# Fitting a minibinder to an AraC family regulator

An arginine marks one end of this site, pairing with a binder aspartate while hydrogen bonding to the backbone of the binder's tail. It belongs to the target, an AraC family transcriptional regulator from Sphingomonadales. Every structure and binding effect here is predicted by computation, and none is measured.

Target sequence: MGEQVLLASGHEPPRELLRRSLAEALLRIAAEECGQPARQHGDRLVTRFQALVEAHCRRERRLAFYAQGLCCTERTLTRRVGEALGVSPMDYLHQRLAVEATRLLRFTNASCADVADELSFEDPSYFSRWYRRMTGRRPSTISGRQRAGRGSS

Starting binder, 94 residues in three helices: SVEDVEAQERRIYNRTMRVIKRALKAAKKGGDKDLAKLLKASIKELRAIRRNFKKSARKTKANGGKGVSRLRAKMLGAFWKFLMTLAIKTLALP

Computed backbone of the complex, before any changes:
């Protein structure tokens, strides 16, 4: 596990390499360890929900979409995810999406507007407020783009 | 069982703590003071998560094991939130 914390591109500054590798290791732990409800109980609904979020979170944020894909009601999905993971499905999805947004902002040359578009936010200003609500930081302070001001929302 | 949840918690805690401590050592060696400060605070937070879990596990054992599913869900939710938050804070450092 420690080796993967240190893996990165050879031209990245060592400080950025460590930070990116650490974040990836933490996300791997979350995916591998905190998705265990289905393994423990044979209940595949929650595992399928997590898989649908991985596949669709960039384009779909409506709870109804996920409930429909799992052939259950929104009430049932909320109860089962809450019982298994201790969070609502929407909280789970938004936090997962915030991690994805952070990855795009930090590790690509995408602007704030590009990231908002990639994640299907129609309004970059709304994306910026949402991101700040989820993470406590404005997208401009995270972005790997070095220039301040004109490229950020 | 409560014992199964305790084993699960121990695995997640130990794996998480190992990753954080190795990163802290590397941050200190590389002079990343912001990351080192974040990770020191995160170790304290992780220990608090474990303390809260152990209290809840004792209560669940004292109640004849009723509520094991709730115990597991709260434990997994606490770790998941911790891991996501730390990942985001790490990437957001100046």
């Amino acid at each position: 596990m420690g080796e993967q914390v240190l893996l990165a591109s050879g031209h990245e500054p060592p400080r950025e390499l460590l930070r990116r590798s650490l974040a990836e290791a933490l996300l791997r732990i979350a995916a591998e360890e905190c998705g265990q409800p289905a393994r423990q109980h044979g209940d595949r609904l929650v595992t399928r929900f997590q898989a649908l979020v991985e596949a669709h979170c960039r384009r779909e944020r409506r709870l109804a979409f996920y409930a429909q894909g799992l052939c259950c009601t929104e009430r049932t999905l909320t109860r089962r995810v809450g019982e298994a993971l201790g969070v609502s499905p929407m909280d789970y999805l938004h936090q997962r999406l915030a991690v994805e947004a952070t990855r795009l902002l930090r590790f690509t040359n995408a602007s704030c507007a590009d990231v908002a578009d990639e994640l299907s936010f129609e309004d970059p200003s709304y994306f910026s407020r949402w991101y700040r609500r989820m993470t406590g930081r404005r997208p401009s302070t995270i972005s790997g783009r070095q220039r301040a001001g004109r490229g950020s929302s | 069982s409560v014992e199964d949840v305790e084993a699960q918690e121990r695995r997640i805690y130990n794996r998480t703590m190992r990753v954080i401590k190795r990163a802290l050592k590397a941050a200190k060696k590389g002079g990343d003071k912001d990351l080192a400060k974040l990770l020191k605070a995160s170790i304290k937070e992780l220990r608090a998560i474990r303390r809260n879990f152990k209290k809840s596990a004792r209560k669940t054992k004292a109640n004849g094991g009723k509520g094991v599913s709730r115990l597991r869900a709260k434990m997994l939710g606490a770790f998941w939130k911790f891991l996501m938050t730390l990942a985001i804070k790490t990437l957001a450092l100046p």

## Helices 1 and 3

Trial 1 changes binder Val19 and Leu83 to Ala. Both touch target Ile29, and Leu83 also meets Leu26 and Ala30. The pair is predicted to be harmless, and the starting design remains the current lead. The alanines only graze the target, suggesting that neither larger side chain is essential.

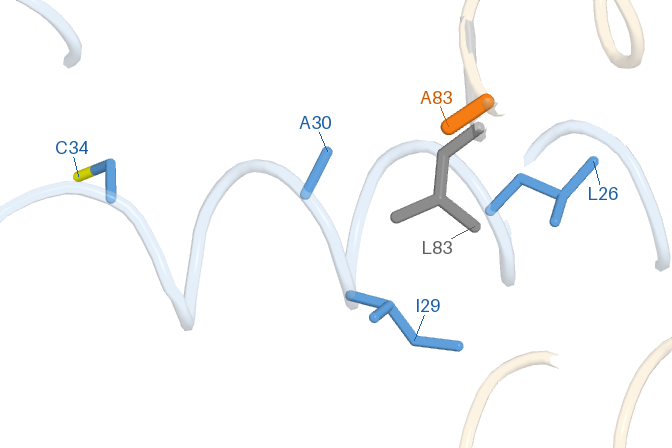
Leu83 to Ala near target Leu26, Ile29 and Ala30, with the old side chain gray, the new orange and the target's residues blue. These views use one predicted model apiece and draw its polar contacts as dashes; a bond that most other predictions lack is treated as absent in the text.

Trial 2 changes Thr16, which grazes target Ile29, to Ile, and Leu91, which rests on target Ala23, Thr102 and Phe107, to Glu. The result is superior by the score and becomes the current lead. Of those three partners Glu91 keeps only Ala23, while Ile16 settles against Ile29. That nonpolar contact may explain the gain, though neither change is isolated.

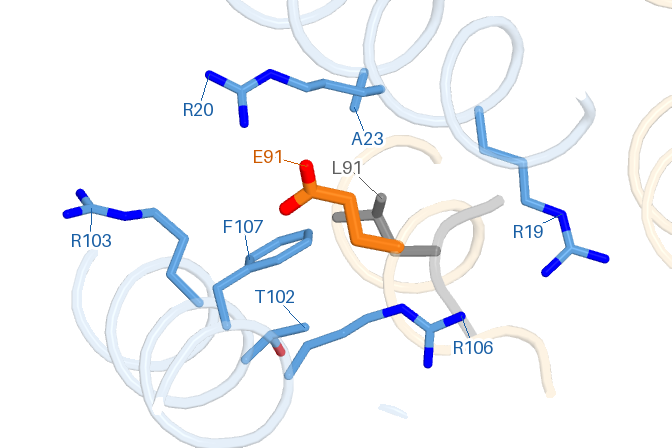
Leu91 to Glu near target Ala23, Thr102, Arg106 and Phe107.

Trial 3 changes Val19, now barely in contact, to Ala, and Trp80 to Phe. The tryptophan touches target Ala30, Cys34, Val87 and Tyr92 and hydrogen bonds to Gln95. The prediction is neutral, so neither is kept. Phe80 retains Ala30, Cys34 and Tyr92, so a smaller ring seems sufficient.

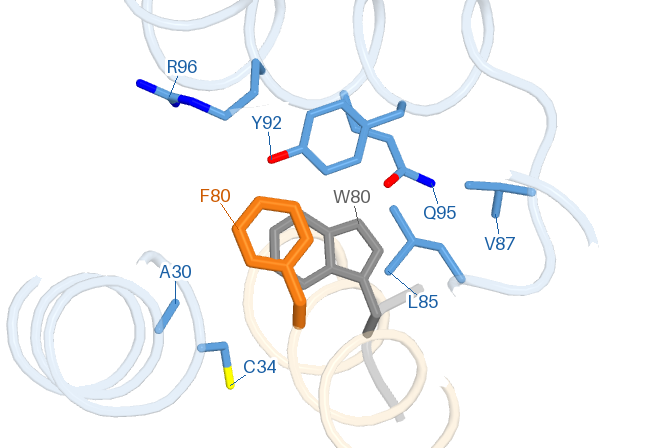
Trp80 to Phe among target Ala30, Cys34, Tyr92 and Gln95.

## Helix 3 and the tail

Trial 4 changes Lys89, which brushes target Thr135, to Arg, and Leu93, which lies against target Arg19, to Phe. These are predicted to be neutral, and the current lead stands. Both side-chain contacts fade, but the backbone hydrogen bond to Arg19 survives and may matter more.

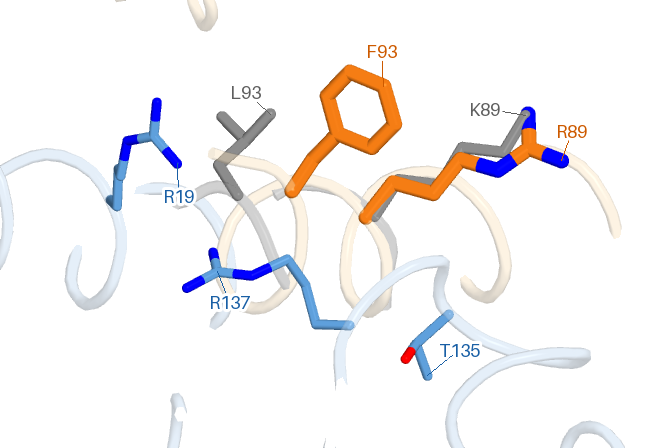
Leu93 to Phe and Lys89 to Arg near target Arg19 and Thr135, with the old binder overlaid on the new pose.

Trial 5 changes Arg72, now without a lasting contact, to Lys, and Leu83, on target Leu26, Ile29 and Ala30, to Phe. This is a poorer predicted binder. Phe83 trades Leu26 for target Cys34, perhaps because the ring fits awkwardly against that helix.

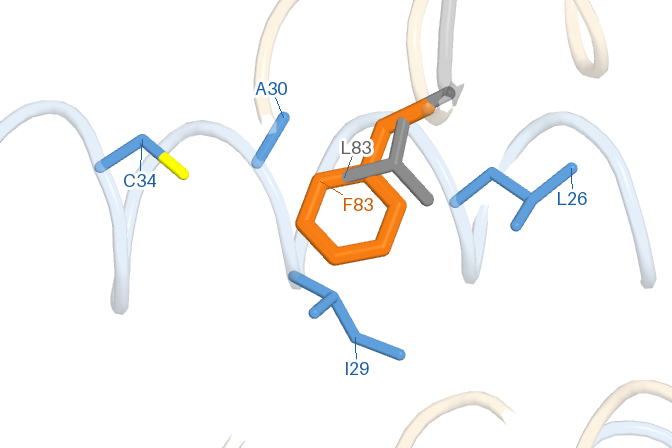
Leu83 to Phe beside target Leu26, Ile29, Ala30 and Cys34.

Trial 6 changes the same Leu83 to Ala, Met84 to Phe, and Glu91 back to Leu. Met84 touches target Leu27 and Gln95, and Glu91 meets target Ala23 and Arg106. The combination is predicted to be beneficial and becomes the current lead. The binder shifts, with Phe84 reaching target Leu27, Ala98, Val99 and Thr135, Leu91 adding target Ile142, and Ala83 making only light contact. Fuller burial of nonpolar surface is a plausible reason, but no single change can be credited.

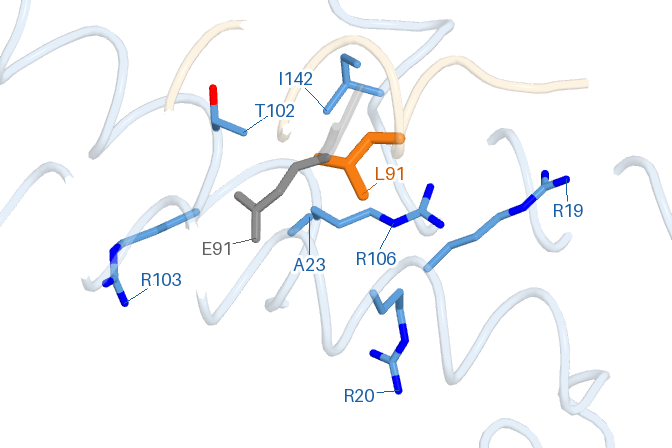
Glu91 to Leu near target Ala23, Arg106 and Ile142.

Trial 7 changes Trp80, now on target Ala30, Cys34, Gln95 and Val99, to Val, and Thr90, on target Arg19, to Glu. The design is inferior by the score. In a shifted pose, Val80 reaches only Cys34, and Glu90 has no stable partner despite its charge being opposite to arginine's. Lost packing at either position could be responsible.

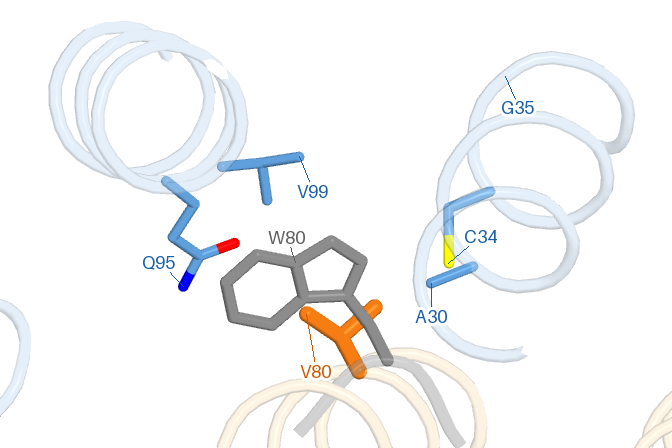
Trp80 to Val among target Ala30, Cys34, Gln95 and Val99.

## Across the three helices

Trial 8 changes Arg58 in helix 2, which has no regular target partner, to Lys, and Phe79, which skims target Cys34, to His. Together they are predicted to be harmful. Both positions keep their minimal involvement, and although binder Leu91 loses target Ile142, the contacts offer no clear explanation.

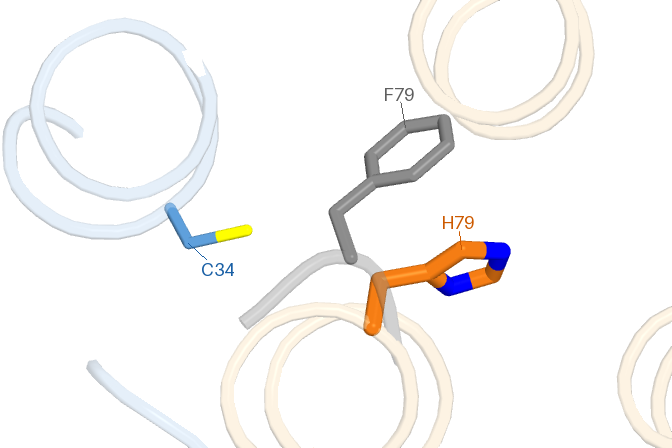
Phe79 to His beside target Cys34.

Trial 9 changes Ile16, on target Ile29, to Val; Phe84, in the target's Leu27 and Val99 pocket, to Asp; and Leu93, contacting target Arg19 and Arg147, to His. Predicted binding is poorer. The binder moves, Val16 holds Ile29, and His93 keeps only the backbone bond to Arg19. Asp84 largely leaves the pocket, probably because a short, charged side chain suits it poorly.

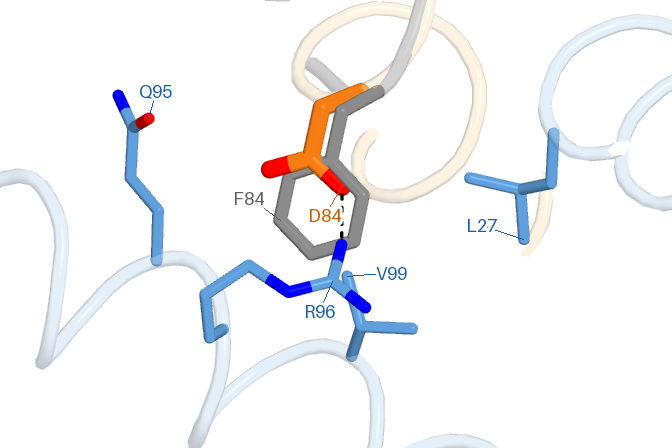
Phe84 to Asp near target Leu27, Gln95 and Val99, with the old binder overlaid on the new pose.

Trial 10 changes Leu39, on target Leu22, to Trp, and Thr90, on target Arg19, to Asp. The pair is predicted to be strongly deleterious. The binder cannot be placed reliably, so crowding by tryptophan or the cost of burying aspartate remains conjecture.

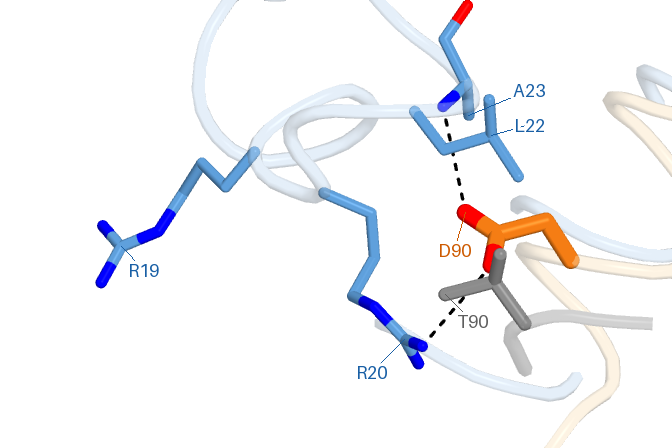
Thr90 to Asp with target Arg19, Leu22 and Ala23.

Trial 11 changes Ala26, on target Leu18, to Glu, and Trp80, spanning target Ala30, Cys34, Gln95 and Val99, to Arg. By the score, this is inferior. Glu26 keeps Leu18, and Arg80 hydrogen bonds to the Cys34 backbone, but binder Phe84 loses target Ala98 and Val99. The polar bond may not repay the lost aromatic packing.

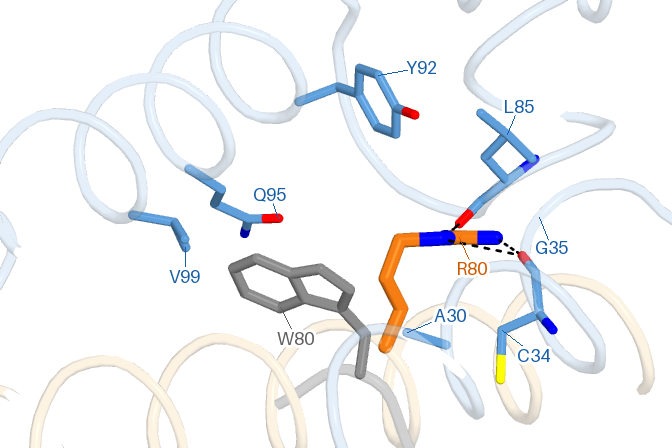
Trp80 to Arg among target Cys34, Leu85 and Tyr92.

Trial 12 changes Val19, now on target Ala25, to Ala, and the same Trp80 to Phe. The pair is predicted to be helpful and joins the current lead. Ala19 just brushes target Leu22, while Phe80 keeps all the tryptophan's partners. These changes are neutral in trial 3, so the pose adopted in trial 6 may favor smaller side chains here.

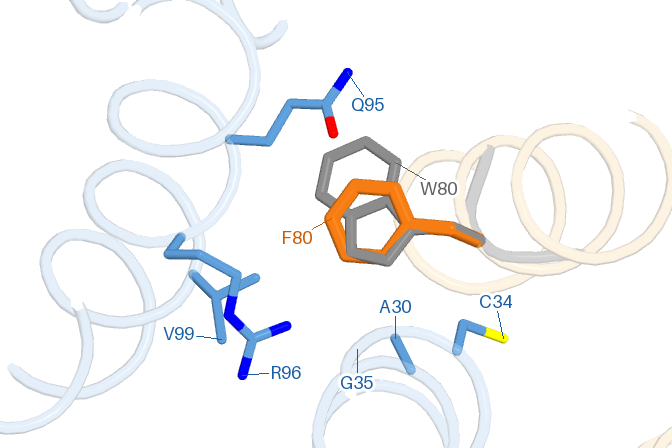
Trp80 to Phe among target Ala30, Cys34, Gln95 and Val99.

## The contact face of helix 3 and its surroundings

Trial 13 changes Phe79, which skims target Cys34, to His, and Phe80, on target Ala30, Cys34, Gln95 and Val99, to Arg. The predicted effect is deleterious. His79 stays peripheral, and Arg80 bonds to the Cys34 backbone but loses Gln95 and Val99, again suggesting a preference for a nonpolar ring.

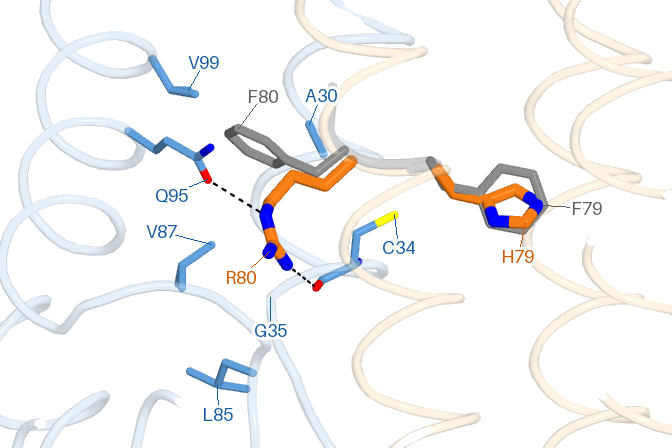
Phe80 to Arg and Phe79 to His near target Ala30, Cys34 and Gln95.

Trial 14 changes Leu35, on target Leu18, to Phe; Ala73, on target Leu85, to Leu; and Ala87, against target Ala23, Leu26 and Leu27, to Val. This is a far poorer predicted binder. Each larger residue finds new partners, but the pose moves and binder Leu39 loses target Leu22. Added bulk may disturb an already close fit.

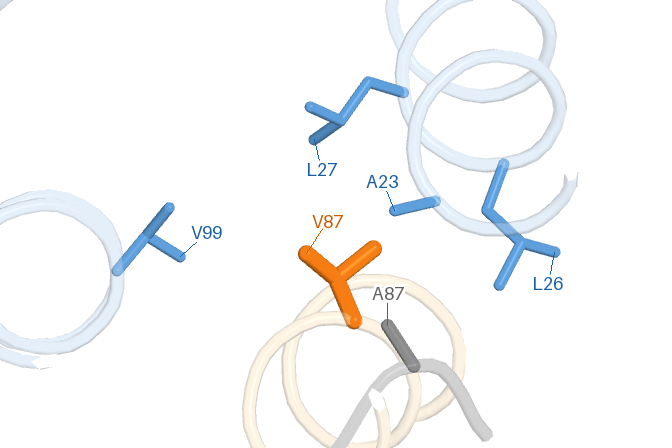
Ala87 to Val among target Ala23, Leu26, Leu27 and Val99.

Trial 15 changes Phe80 to His, Ala87 to Met, and Thr90 to Tyr, positions whose target partners include Cys34, Leu26 and Arg19, respectively. The result is far inferior by the score. No dependable pose emerges, leaving both crowding and the more polar ring at 80 as possible causes.

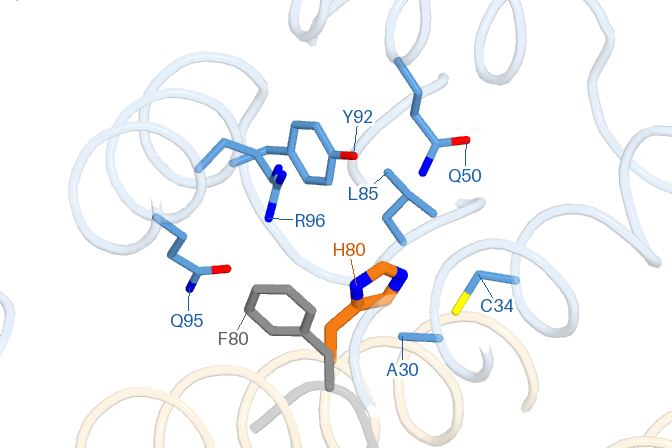
Phe80 to His with target Ala30, Cys34, Tyr92 and Gln95.

Trial 16 changes Leu86, on target Leu26, to Phe, and Thr90, on target Arg19, to Gln. These are predicted to be very harmful. Both new side chains reach target Ala23, while binder Ala26 and Leu39 come away from target Leu18 and Leu22. The larger residues may be levering the binder out of position.

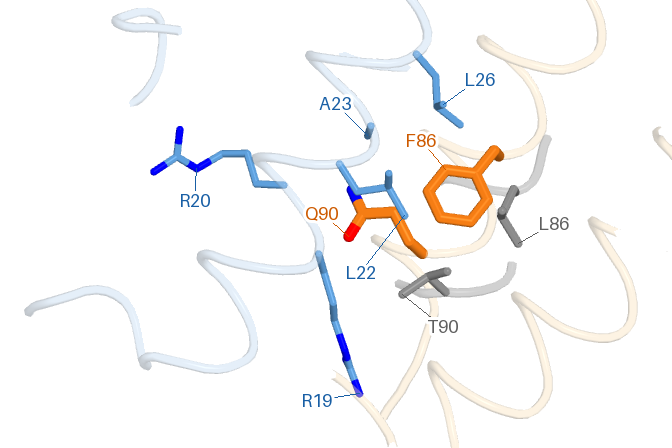
Leu86 to Phe and Thr90 to Gln near target Arg19, Ala23 and Leu26.

Trial 17 changes Asp4, which has no lasting contact, to Ser; Ala73, on target Leu85, to Gln; and Ala92, on target Arg137, to Arg. The design is inferior by the score. Gln73 only grazes target Leu85 and Gly86, and Arg92 sits close to Arg137. Looser packing and repulsion between like charges could both contribute.

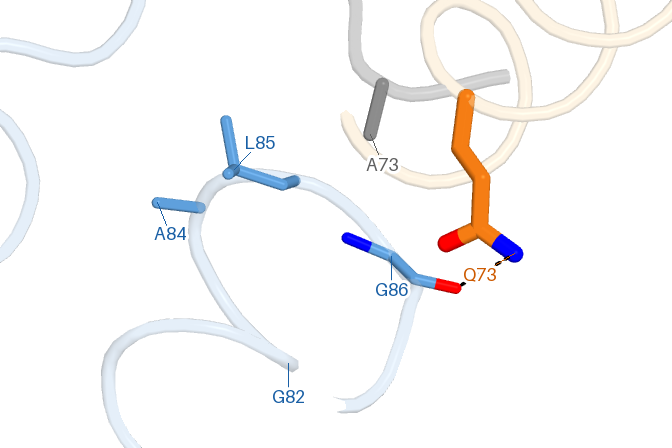
Ala73 to Gln near target Leu85 and Gly86.

## The whole interface

The best design comes from trial 12 and is a far better predicted binder than the start, with a confidently modelled interface. It carries Thr16 to Ile, Val19 to Ala, Trp80 to Phe, Leu83 to Ala, and Met84 to Phe.

Final sequence: SVEDVEAQERRIYNRIMRAIKRALKAAKKGGDKDLAKLLKASIKELRAIRRNFKKSARKTKANGGKGVSRLRAKMLGAFFKFAFTLAIKTLALP

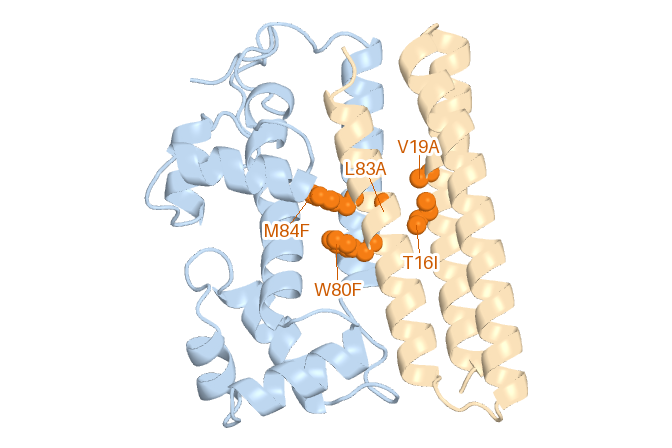
The final complex, with the target pale blue, the binder pale orange and side chains that differ from the start as orange spheres.

The predictions favor a largely nonpolar face on binder helix 3, with Phe80 between target Cys34 and Val99, Phe84 against target Leu27 and Ala98, and Leu91 near target Ile142. Elsewhere, binder Ile16 covers target Ile29, and binder Leu35 and Leu39 meet target Leu18 and Leu22. Polar contacts frame this core: binder Arg11 and Arg15 face the target's Glu32 and Glu33 patch, while binder Asp32 and the tail backbone hold target Arg19.

The favored design keeps small residues at binder positions 19, 73, 83, 87 and 90. Although changes come in groups and individual effects remain inferred, the predictions argue against charge at 80 or 84, extra bulk at 73, 86 or 87, acidic or larger replacements for Thr90, and a positive side chain beside target Arg137.